# Mutating a nanobody against a Rhodomicrobium methyltransferase

The starting design is a 118-residue nanobody modelled against a type 11 methyltransferase from Rhodomicrobium, possibly just one domain of it. Every structure here is computed, and each effect on binding comes from a calculation rather than an experiment.

Target: MYDDVTHLRDFYASPLGQHARRIIAHRVRARWDNVSGLDVVGLGYAAPYLRIFSGEARTTAALMPYRQGAVQWPSEGPFRAALVSDTELPMRDKSVDCVLVVHGLEHVDARHNYLREIWRVLMPHGRLILVAPNRRGAWARFESTPFGHGRPYSLRQMEDLLRDALFEPVGVTPCLFAPPFRARYLPFAATAWERAGAGLWPAFAGVLIVEAVKLAYAEIRVSVKKPAFASMPALNGGLSPARRHPDDGGKPRSPAFRDPLGD

Starting design: QVKLEESGGGLVQAGGSLRLSCAASGSVSSILAMGWFRQAPGKEREFVADIKWSDNKPYYADSVKGRFTIYRDNYKNTVYLQMNSLKPEDTAVYYCNALNRRTGRSYWGQGTQVTVSS

Folding the sequences together gives this model.
């Protein structure tokens, strides 16, 4: 289940939490090095990581789970945070360019539906980054940090979940190799820990950062609402999509499953 | 590292046809998908169509389904958008987009103007 939002806030105020934030934010920024004109949304407790995009992105918003609770974000300026359910986001289809999930996936029971709802709100070619505790890492074993809470994942599990939800994984960054209890060393040795871990024990990273993209060609598994009797006499042939080569001037069949929530 | 060169835009009467093309060069082995987005004046950029590089499966926005066809030349790393039954609402700058498999980045062309007169 989700951590309380005050525990998450207090963690990120601590030296250990600031170390984790710096390492993870650096890797997220390397993946998303230009978000000018883009809409960026954070899910779970992603607010500490969205600051790197404020002022650059067209919009930033922190969407926090009801069961976690919400804090005001940003602390100054217009309020851009909201409480949301895991499976019903308040954005319309194909409206968001980038989604960052931190302290989210590991706390969700209906993981497929969670990812499918993210898929719905993303633009075609939209980008998703998932940050989750690594099953093989030390941070997943230490309940003193929020990364020790929830279900940890292997890389294969995350990739399988993403593909099942019609995402294509495009990158993996294991990071956070320093032990989760040696905060006093971290400011002086952070790069050394990350380099040593990446070279000597990459499988034991504290977290996995997995990026995936929404591919527009993915088949949409939306149940077709069948109209009552108005559609039955003529429609089975009319509901089949037709693929057409470029020199064909005819009309294709409409997809039969677009509903008022979709475009 | 991927460079996109667009062509085929222009002025056409309503009901007419145009074919856009986009040639990719550079690190083309890393292309995951290529396609087209468009932006009308004062509006947000919107998705039009794309094609997956590995299996040539196309996908279309609902607003263009049945009128537009996307296809690819496997040998030239070139994507074509055949636009039939054009409407004044299709007037926009059309941007080629290539999605990189390894980095997840989008690469964009410079855009080509399509104007549909009534």
């Amino acid at each position: 289940m989700y951590d309380d939002v005050t525990h998450l806030r207090d963690f990120y105020a601590s030296p250990l939490g600031q170390h984790a934030r710096r390492i993870i934010a650096h890797r997220v920024r390397a993946r998303w090095d230009n978000v000018s004109g883009l809409d960026v949304v954070g899910l779970g407790y992603a607010a500490p990581y969205l600051r790197i995009f404020s002022g650059e992105a067209r919009t930033t918003a922190a969407l926090m789970p009801y069961r976690q609770g919400a804090v005001q974000w940003p602390s100054e300026g217009p309020f851009r945070a909201a409480l949301v359910s895991d499976t019903e986001l308040p954005m319309r289809d194909k409206s968001v360019d980038c989604v960052l999930v931190v302290h989210g996936l590991e706390h969700v029971d209906a993981r497929h539906n969670y990812l499918r709802e993210i898929w719905r709100v993303l633009m075609p070619h939209g980008r998703l980054i998932l940050v989750a505790p690594n099953r093989r890492g030390a941070w997943a074993r230490f309940e003193s940090t929020p990364f020790g809470h929830g279900r940890p994942y292997s890389l294969r599990q995350m990739e399988d979940l993403l593909r099942d939800a019609l995402f294509e994984p495009v990158g993996v960054t294991p990071c956070l190799f320093a032990p989760p209890f040696r905060a006093r060393y971290l400011p002086f040795a952070a790069t050394a820990w990350e380099r040593a871990g990446a070279g000597l024990w990459p499988a034991f990273a504290g977290v996995l950062i997995v990026e995936a993209v929404k591919l527009a060609y993915a088949e949409i598994r939306v149940s077709v609402k069948k109209p009552a009797f108005a559609s039955m006499p003529a429609l089975n042939g009319g509901l089949s999509p037709a693929r057409r080569h470029p020199d064909d001037g005819g009309k294709p069949r409409s997809p039969a499953f677009r509903d008022p929530l979709g475009d | 590292q991927v460079k996109l060169e667009e062509s085929g835009g222009g002025l056409v009467q309503a009901g007419g046809s145009l074919r856009l093309s986009c040639a990719a060069s550079g690190s083309v082995s890393s292309i995951l998908a290529m396609g087209w987005f468009r932006q009308a004046p004062g509006k947000e950029r919107e998705f039009v169509a794309d094609i997956k590089w590995s299996d040539n499966k196309p996908y279309y926005a609902d607003s263009v389904k049945g009128r537009f066809t996307i296809y690819r030349d496997n040998y030239k790393n070139t994507v074509y958008l055949q636009m039939n039954s054009l409407k004044p609402e299709d007037t926009a700058v059309y941007y080629c987009n290539a999605l990189n498999r390894r980095t997840g980045r989008s690469y964009w062309g410079q855009g080509t103007q399509v104007t549909v007169s009534s």

Numbering is sequential along each chain, not by an antibody scheme. The binder's Phe37, Asp50, Asn97 and Leu99 gather around target His125, while its Phe47 and Tyr59 lie against target Ala216. CDR1 meets target Glu168 and Leu215, and CDR3 reaches target Arg31, Asp33 and Arg127. Each mutant is made from the running best, initially this design, and compared with it.

1. What does Arg101→Lys do in the binder's CDR3? It is predicted to be tolerated, leaving the starting design as the running best. Both side chains only graze target Val170, and the positive charge is preserved. The pose shifts, and binder Lys52 gains contact with target Leu215.

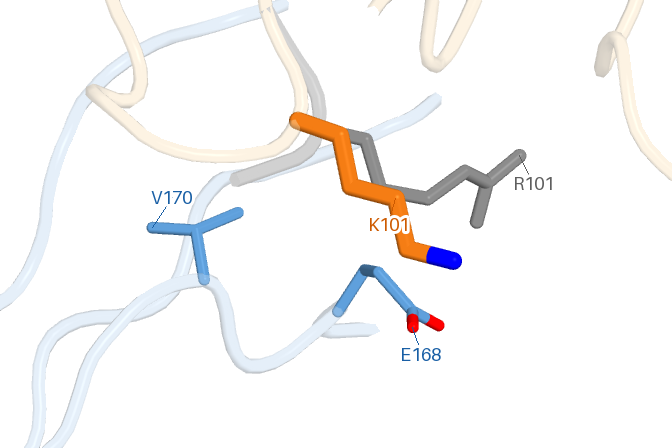
Arg101→Lys with target Glu168 and Val170, showing the old side chain in gray, the new one in orange and target residues in blue. Here and below, any dashes link polar atoms that lie close in one sampled model; the description keeps to bonds found in a majority of the models.

2. How does Gly104→Arg, also in CDR3, fare? Predicted affinity decreases sharply. The glycine lies just within reach of target Arg31, Arg127, Val170 and Val213, whereas the mutant finds no reliable placement. A long, positive side chain could be both crowded and repelled here.

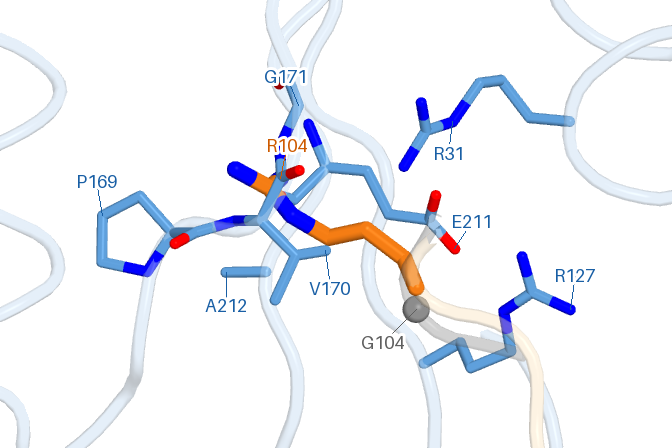
Gly104→Arg with target Arg31, Arg127 and Val170.

3. What about the opposite charge, Gly104→Asp? This is predicted to be severely damaging. Aspartate might pair with the nearby target arginines, yet no credible complex emerges. Since both charges fare badly, the site probably needs glycine's small size or backbone freedom.

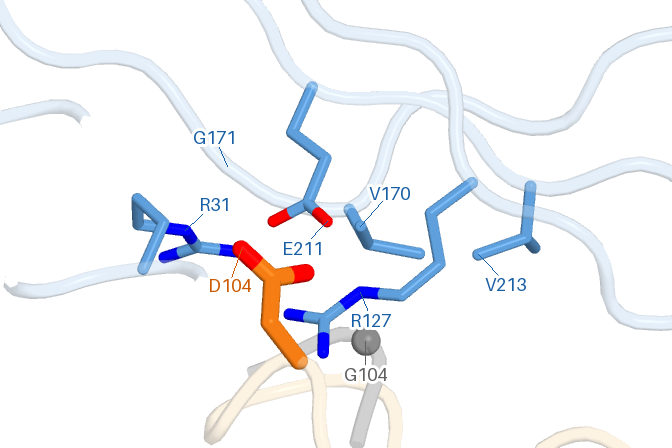
Gly104→Asp with target Arg31, Arg127 and Val213.

4. What follows from Leu99→Val and Arg105→Lys together in CDR3? Predicted affinity increases, and this mutant becomes the running best. Valine keeps leucine's contact with target His125 but leaves Val213. Lysine preserves the salt bridge to target Asp33 while losing a hydrogen bond to the Ala30 backbone. As the pose shifts, binder Glu44 trades its salt bridge with target Arg58 for one with Arg92. The shorter side chains may seat better, but neither mutation can be credited alone.

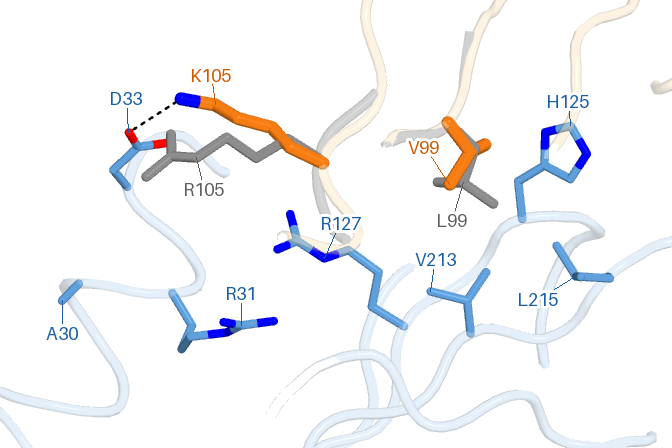
Leu99→Val and Arg105→Lys with target Ala30, Asp33, His125 and Val213.

5. Does Tyr59→Phe in CDR2 make a difference? It is predicted to be tolerated, with too little change to replace the running best. Despite a shift in pose, phenylalanine rests on target Ala216 and Tyr217 as tyrosine does, so the hydroxyl appears dispensable.

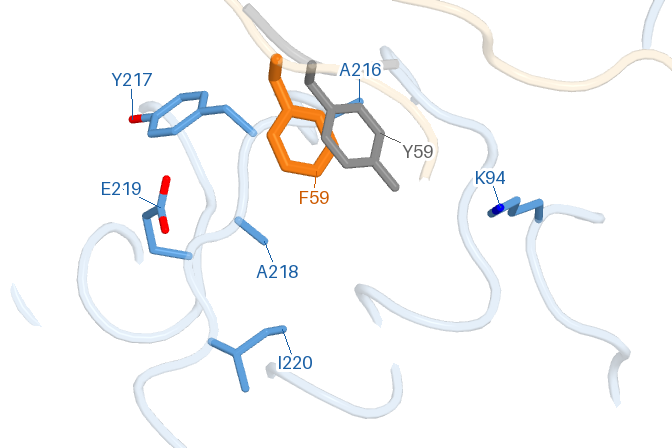
Tyr59→Phe with target Ala216 and Tyr217.

6. How does Leu32→Tyr in CDR1 combine with Lys105→Arg? The pair is predicted to be very damaging. In the running best, Leu32 lies against target Glu168 and Leu215, and Lys105 pairs with target Asp33; the mutant's position is uncertain. Arginine already makes that salt bridge in the starting design, so the bulky tyrosine is the likelier cause.

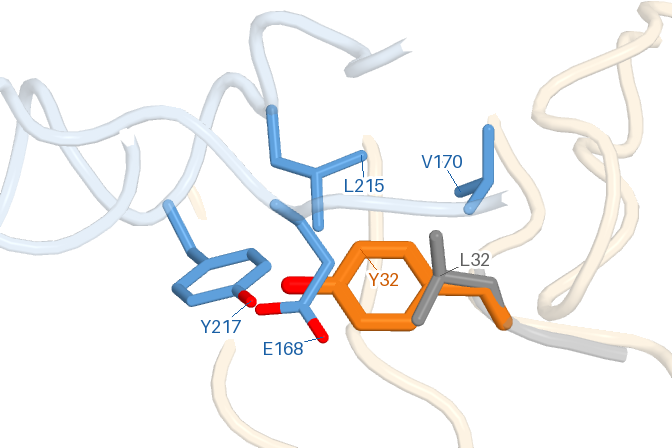
Leu32→Tyr with target Glu168, Leu215 and Tyr217.

7. What happens with Leu32→Phe alone? Predicted affinity decreases steeply. Leucine's fit against target Glu168 and Leu215 gives way to an unreliable model. Phenylalanine is also hydrophobic, which suggests that its larger, rigid ring is the problem.

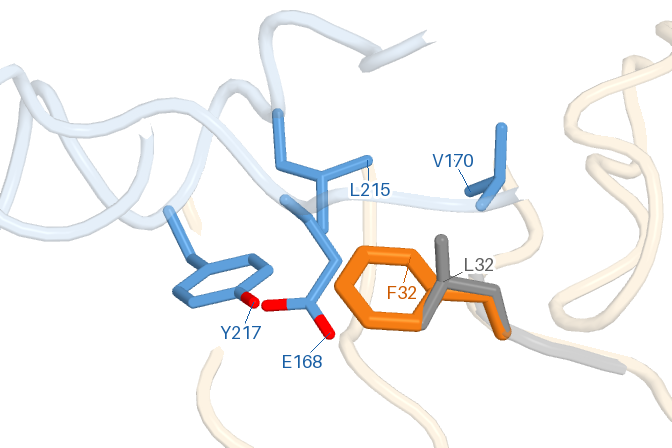
Leu32→Phe with target Glu168 and Leu215.

8. What is the effect of Arg101→Tyr? It is predicted to be highly damaging. In the present running best, Arg101 forms a salt bridge with target Glu168, which neutral tyrosine cannot replace, and the mutant has no dependable pose. A need for positive charge would also fit the earlier tolerance of lysine.

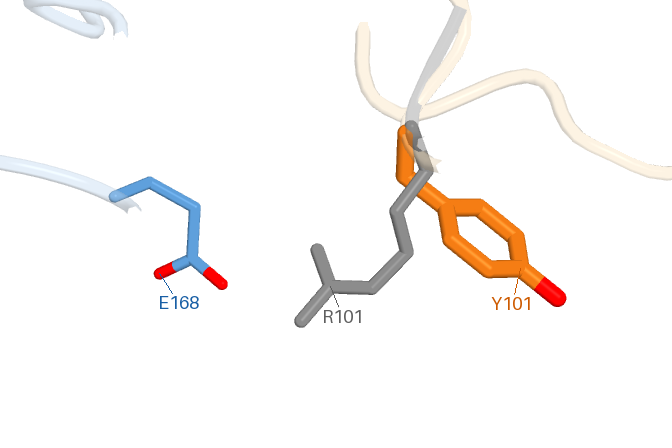
Arg101→Tyr with target Glu168.

9. How does an uncharged mutation, Gly104→Leu, turn out? Predicted affinity decreases greatly. The glycine backbone now hydrogen-bonds to target Arg127, but with leucine the binder cannot be placed convincingly. This supports a limit on space or backbone shape, whatever the charge.

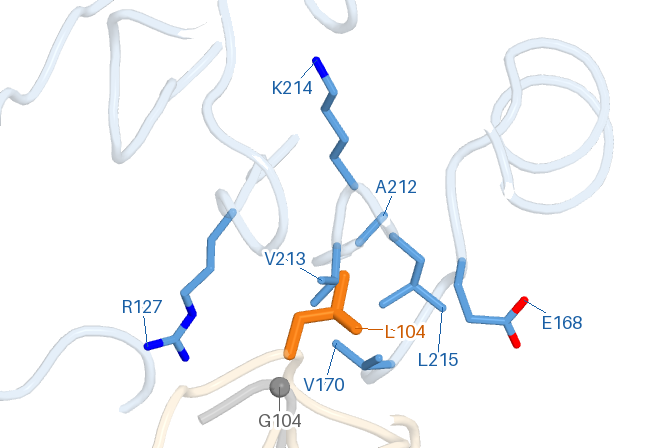
Gly104→Leu with target Arg127, Val170 and Val213.

10. What does Tyr59→Lys bring? The mutation is predicted to be severely damaging. Tyrosine covers target Ala216 and Tyr217, while lysine yields no trustworthy complex. Given that phenylalanine is tolerated, a flexible, charged chain is probably a poor substitute for a flat ring.

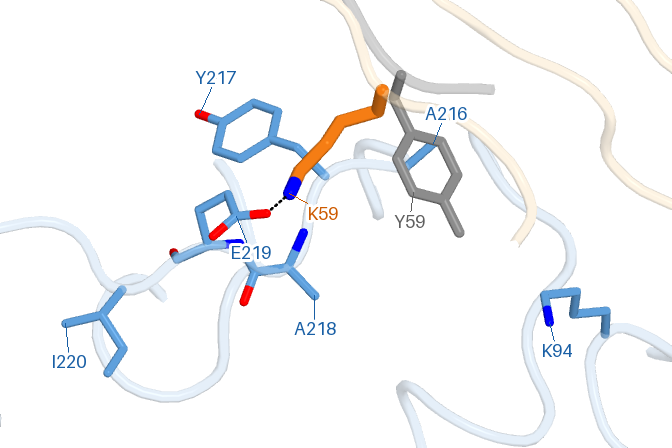
Tyr59→Lys with target Ala216, Tyr217 and Ile220.

11. What results from Leu32→Gly with Thr103→Ala in CDR3? Predicted affinity decreases by a wide margin, and the binding mode becomes unclear. Glycine removes the side chain that meets target Glu168 and Leu215. Thr103 hydrogen-bonds to target Arg31 and Arg127 through its backbone, which alanine could in principle do too. Lost packing is thus a plausible cause, though the mutations are not separated.

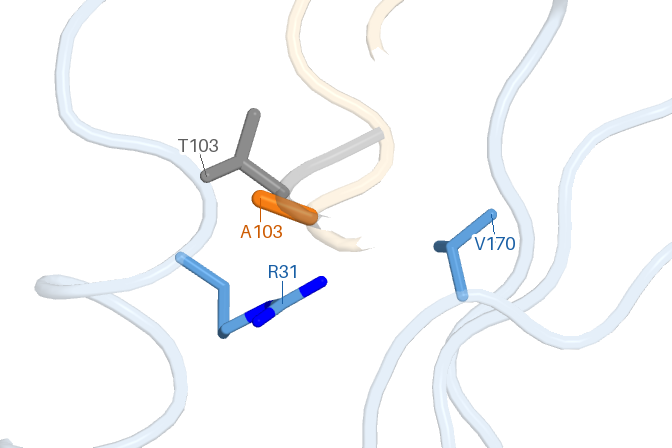
Thr103→Ala with target Arg31 and Val170.

12. How do Leu32→Phe and Arg101→Glu behave together? They are predicted to be very damaging, and no firm pose is found. Both original residues contact target Glu168, and glutamate would replace a salt bridge with like charges. Phe32 alone already causes a large predicted loss, however, so glutamate's share is unknown.

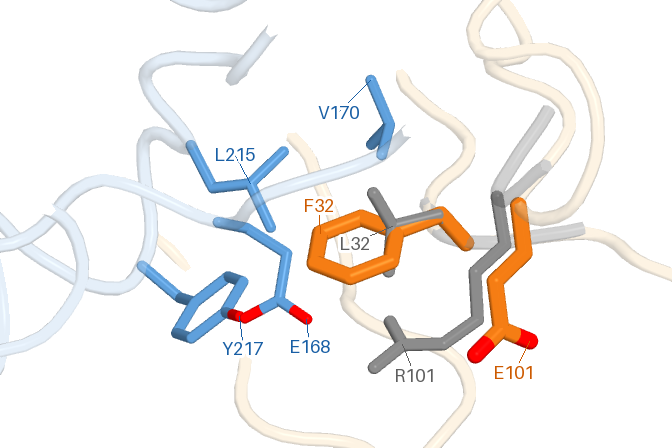
Leu32→Phe and Arg101→Glu with target Glu168 and Leu215.

13. What comes of Lys52→Gly in CDR2 with Asn97→Gln in CDR3? Predicted affinity decreases drastically, with no reliable placement. Lys52 has no consistent target contact in the running best, whereas Asn97 hydrogen-bonds to target His125. The longer glutamine may misplace that bond, but glycine could also loosen CDR2.

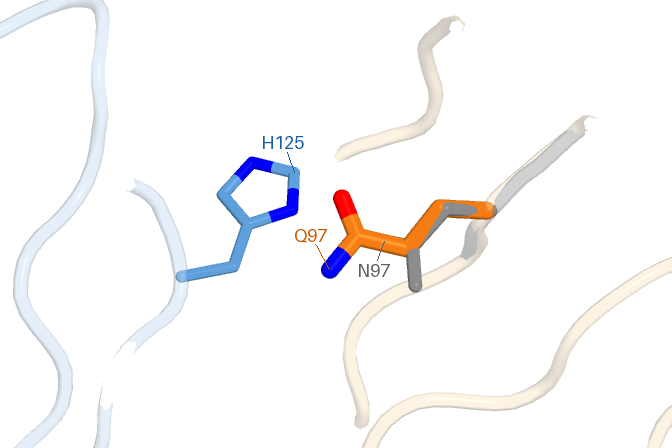
Asn97→Gln with target His125.

14. And Leu32→Tyr with Asn97→His? This combination is predicted to be highly damaging, and its pose is unresolved. Rings replace both the leucine against target Glu168 and Leu215 and the asparagine bonded to target His125. Tyrosine may repeat the apparent crowding seen with Phe32, so little can be concluded about histidine.

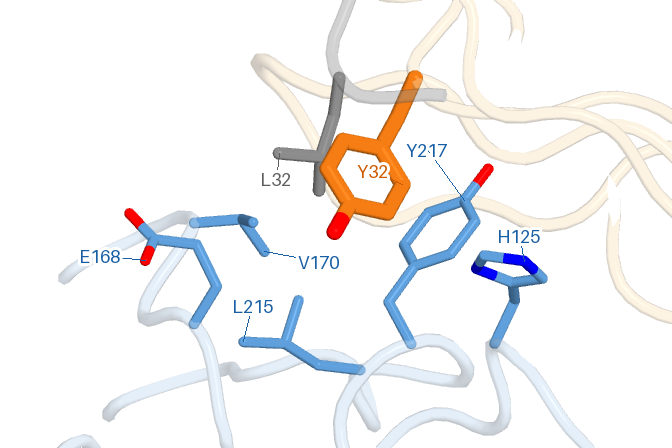
Leu32→Tyr with target His125, Glu168 and Leu215.

15. Where does Arg102→Tyr in CDR3 lead? It is predicted to be advantageous and is carried forward in the running best. Arginine only skims target Arg31 and Val170; in the shifted pose, the backbone of Tyr102 hydrogen-bonds to target Arg31. Removing a positive charge near that arginine may let the loop settle, so the benefit need not come from the ring itself.

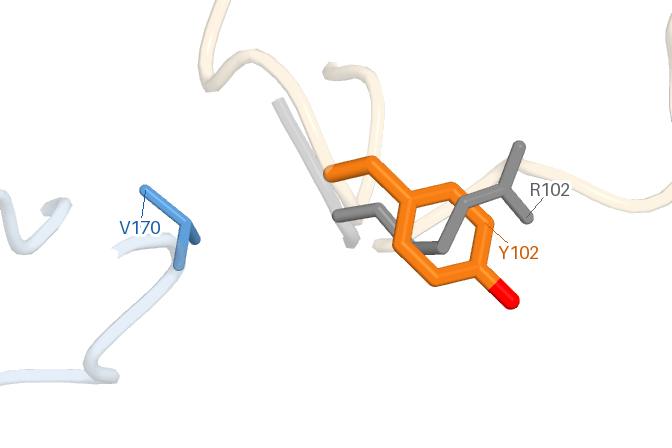
Arg102→Tyr with target Val170.

16. What changes with Ala33→Val in CDR1? Predicted affinity increases, making this mutant the running best. Alanine hardly reaches target His125 and Leu215, whereas valine presses against His125, probably filling spare room. The pose shifts, and binder Arg101 gains a hydrogen bond to the target Pro169 backbone, although it also nears the like-charged Arg163. Its salt bridge to target Glu168, which comes and goes among the models, forms again.

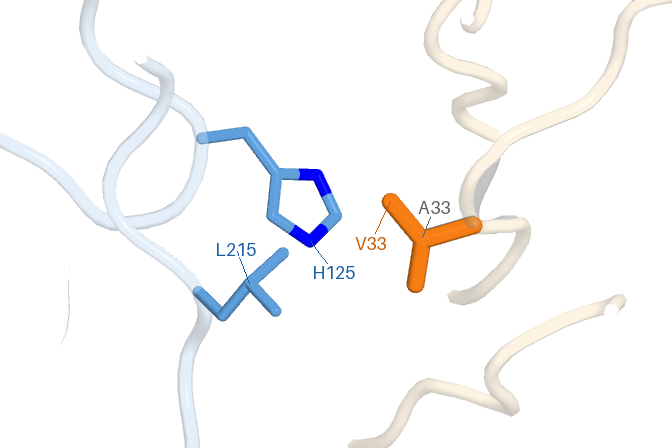
Ala33→Val with target His125 and Leu215.

17. What is the outcome of Tyr59→Leu with Gly104→Arg? The pair is predicted to be severely damaging, and the binder adopts a different pose. Position 59 leaves target Ala216 and Tyr217 for Arg58 and Thr59. Position 104 gives up its backbone bond to target Arg127, and the arginine lies against target Asn34, Ser36 and Leu38, hydrogen-bonding to the Asn34 backbone. Arg104 is damaging alone in the earlier prediction, so leucine's contribution remains unknown.

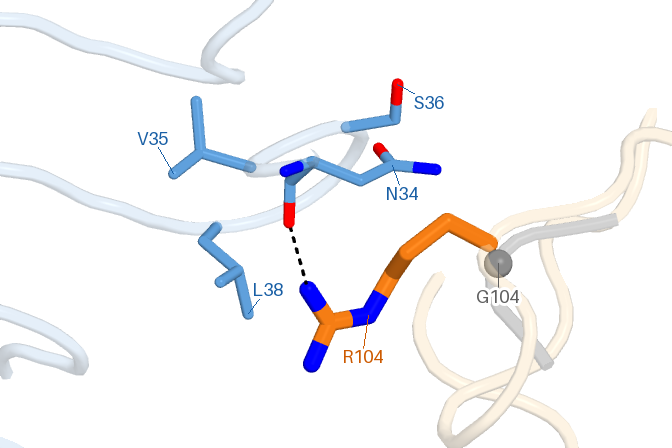
Gly104→Arg with target Asn34, Ser36 and Leu38.

The best design overall is mutant 16, which carries Ala33→Val, Leu99→Val, Arg102→Tyr and Arg105→Lys. Its predicted affinity is far above that of the starting design, and its interface is modelled with confidence.

Final design: QVKLEESGGGLVQAGGSLRLSCAASGSVSSILVMGWFRQAPGKEREFVADIKWSDNKPYYADSVKGRFTIYRDNYKNTVYLQMNSLKPEDTAVYYCNAVNRYTGKSYWGQGTQVTVSS

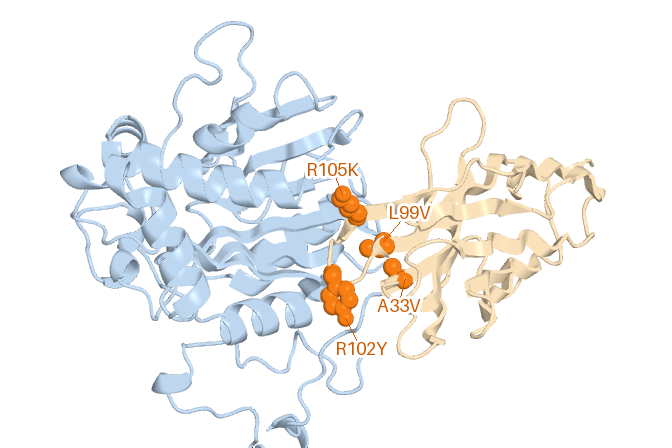
The final complex, with the target in pale blue, the binder in pale orange and side chains that differ from the start as orange spheres.

The predictions favor a binder that surrounds target His125 with compact valines at 33 and 99, the ring of Phe37, and hydrogen bonds from Asp50 and Asn97. They favor leucine at binder position 32, beside target Glu168, and an aromatic ring at 59 against target Ala216 and Tyr217. In CDR3, the backbone of Tyr102, Thr103 and Gly104 bonds to target Arg31 and Arg127, flanked by positive side chains at 101 and 105 that pair with target Glu168 and Asp33. The framework adds Phe47 on target Pro124 and Ala216, and Glu44 opposite target Arg92, though neither is varied here.

The clearest things to avoid in the binder, by these predictions, are replacing Gly104, a ring at 32, lysine at 59 and tyrosine at 101. Glycine at 32 and the mutations at 52, 97 and 103 also call for caution, although they appear only in combinations.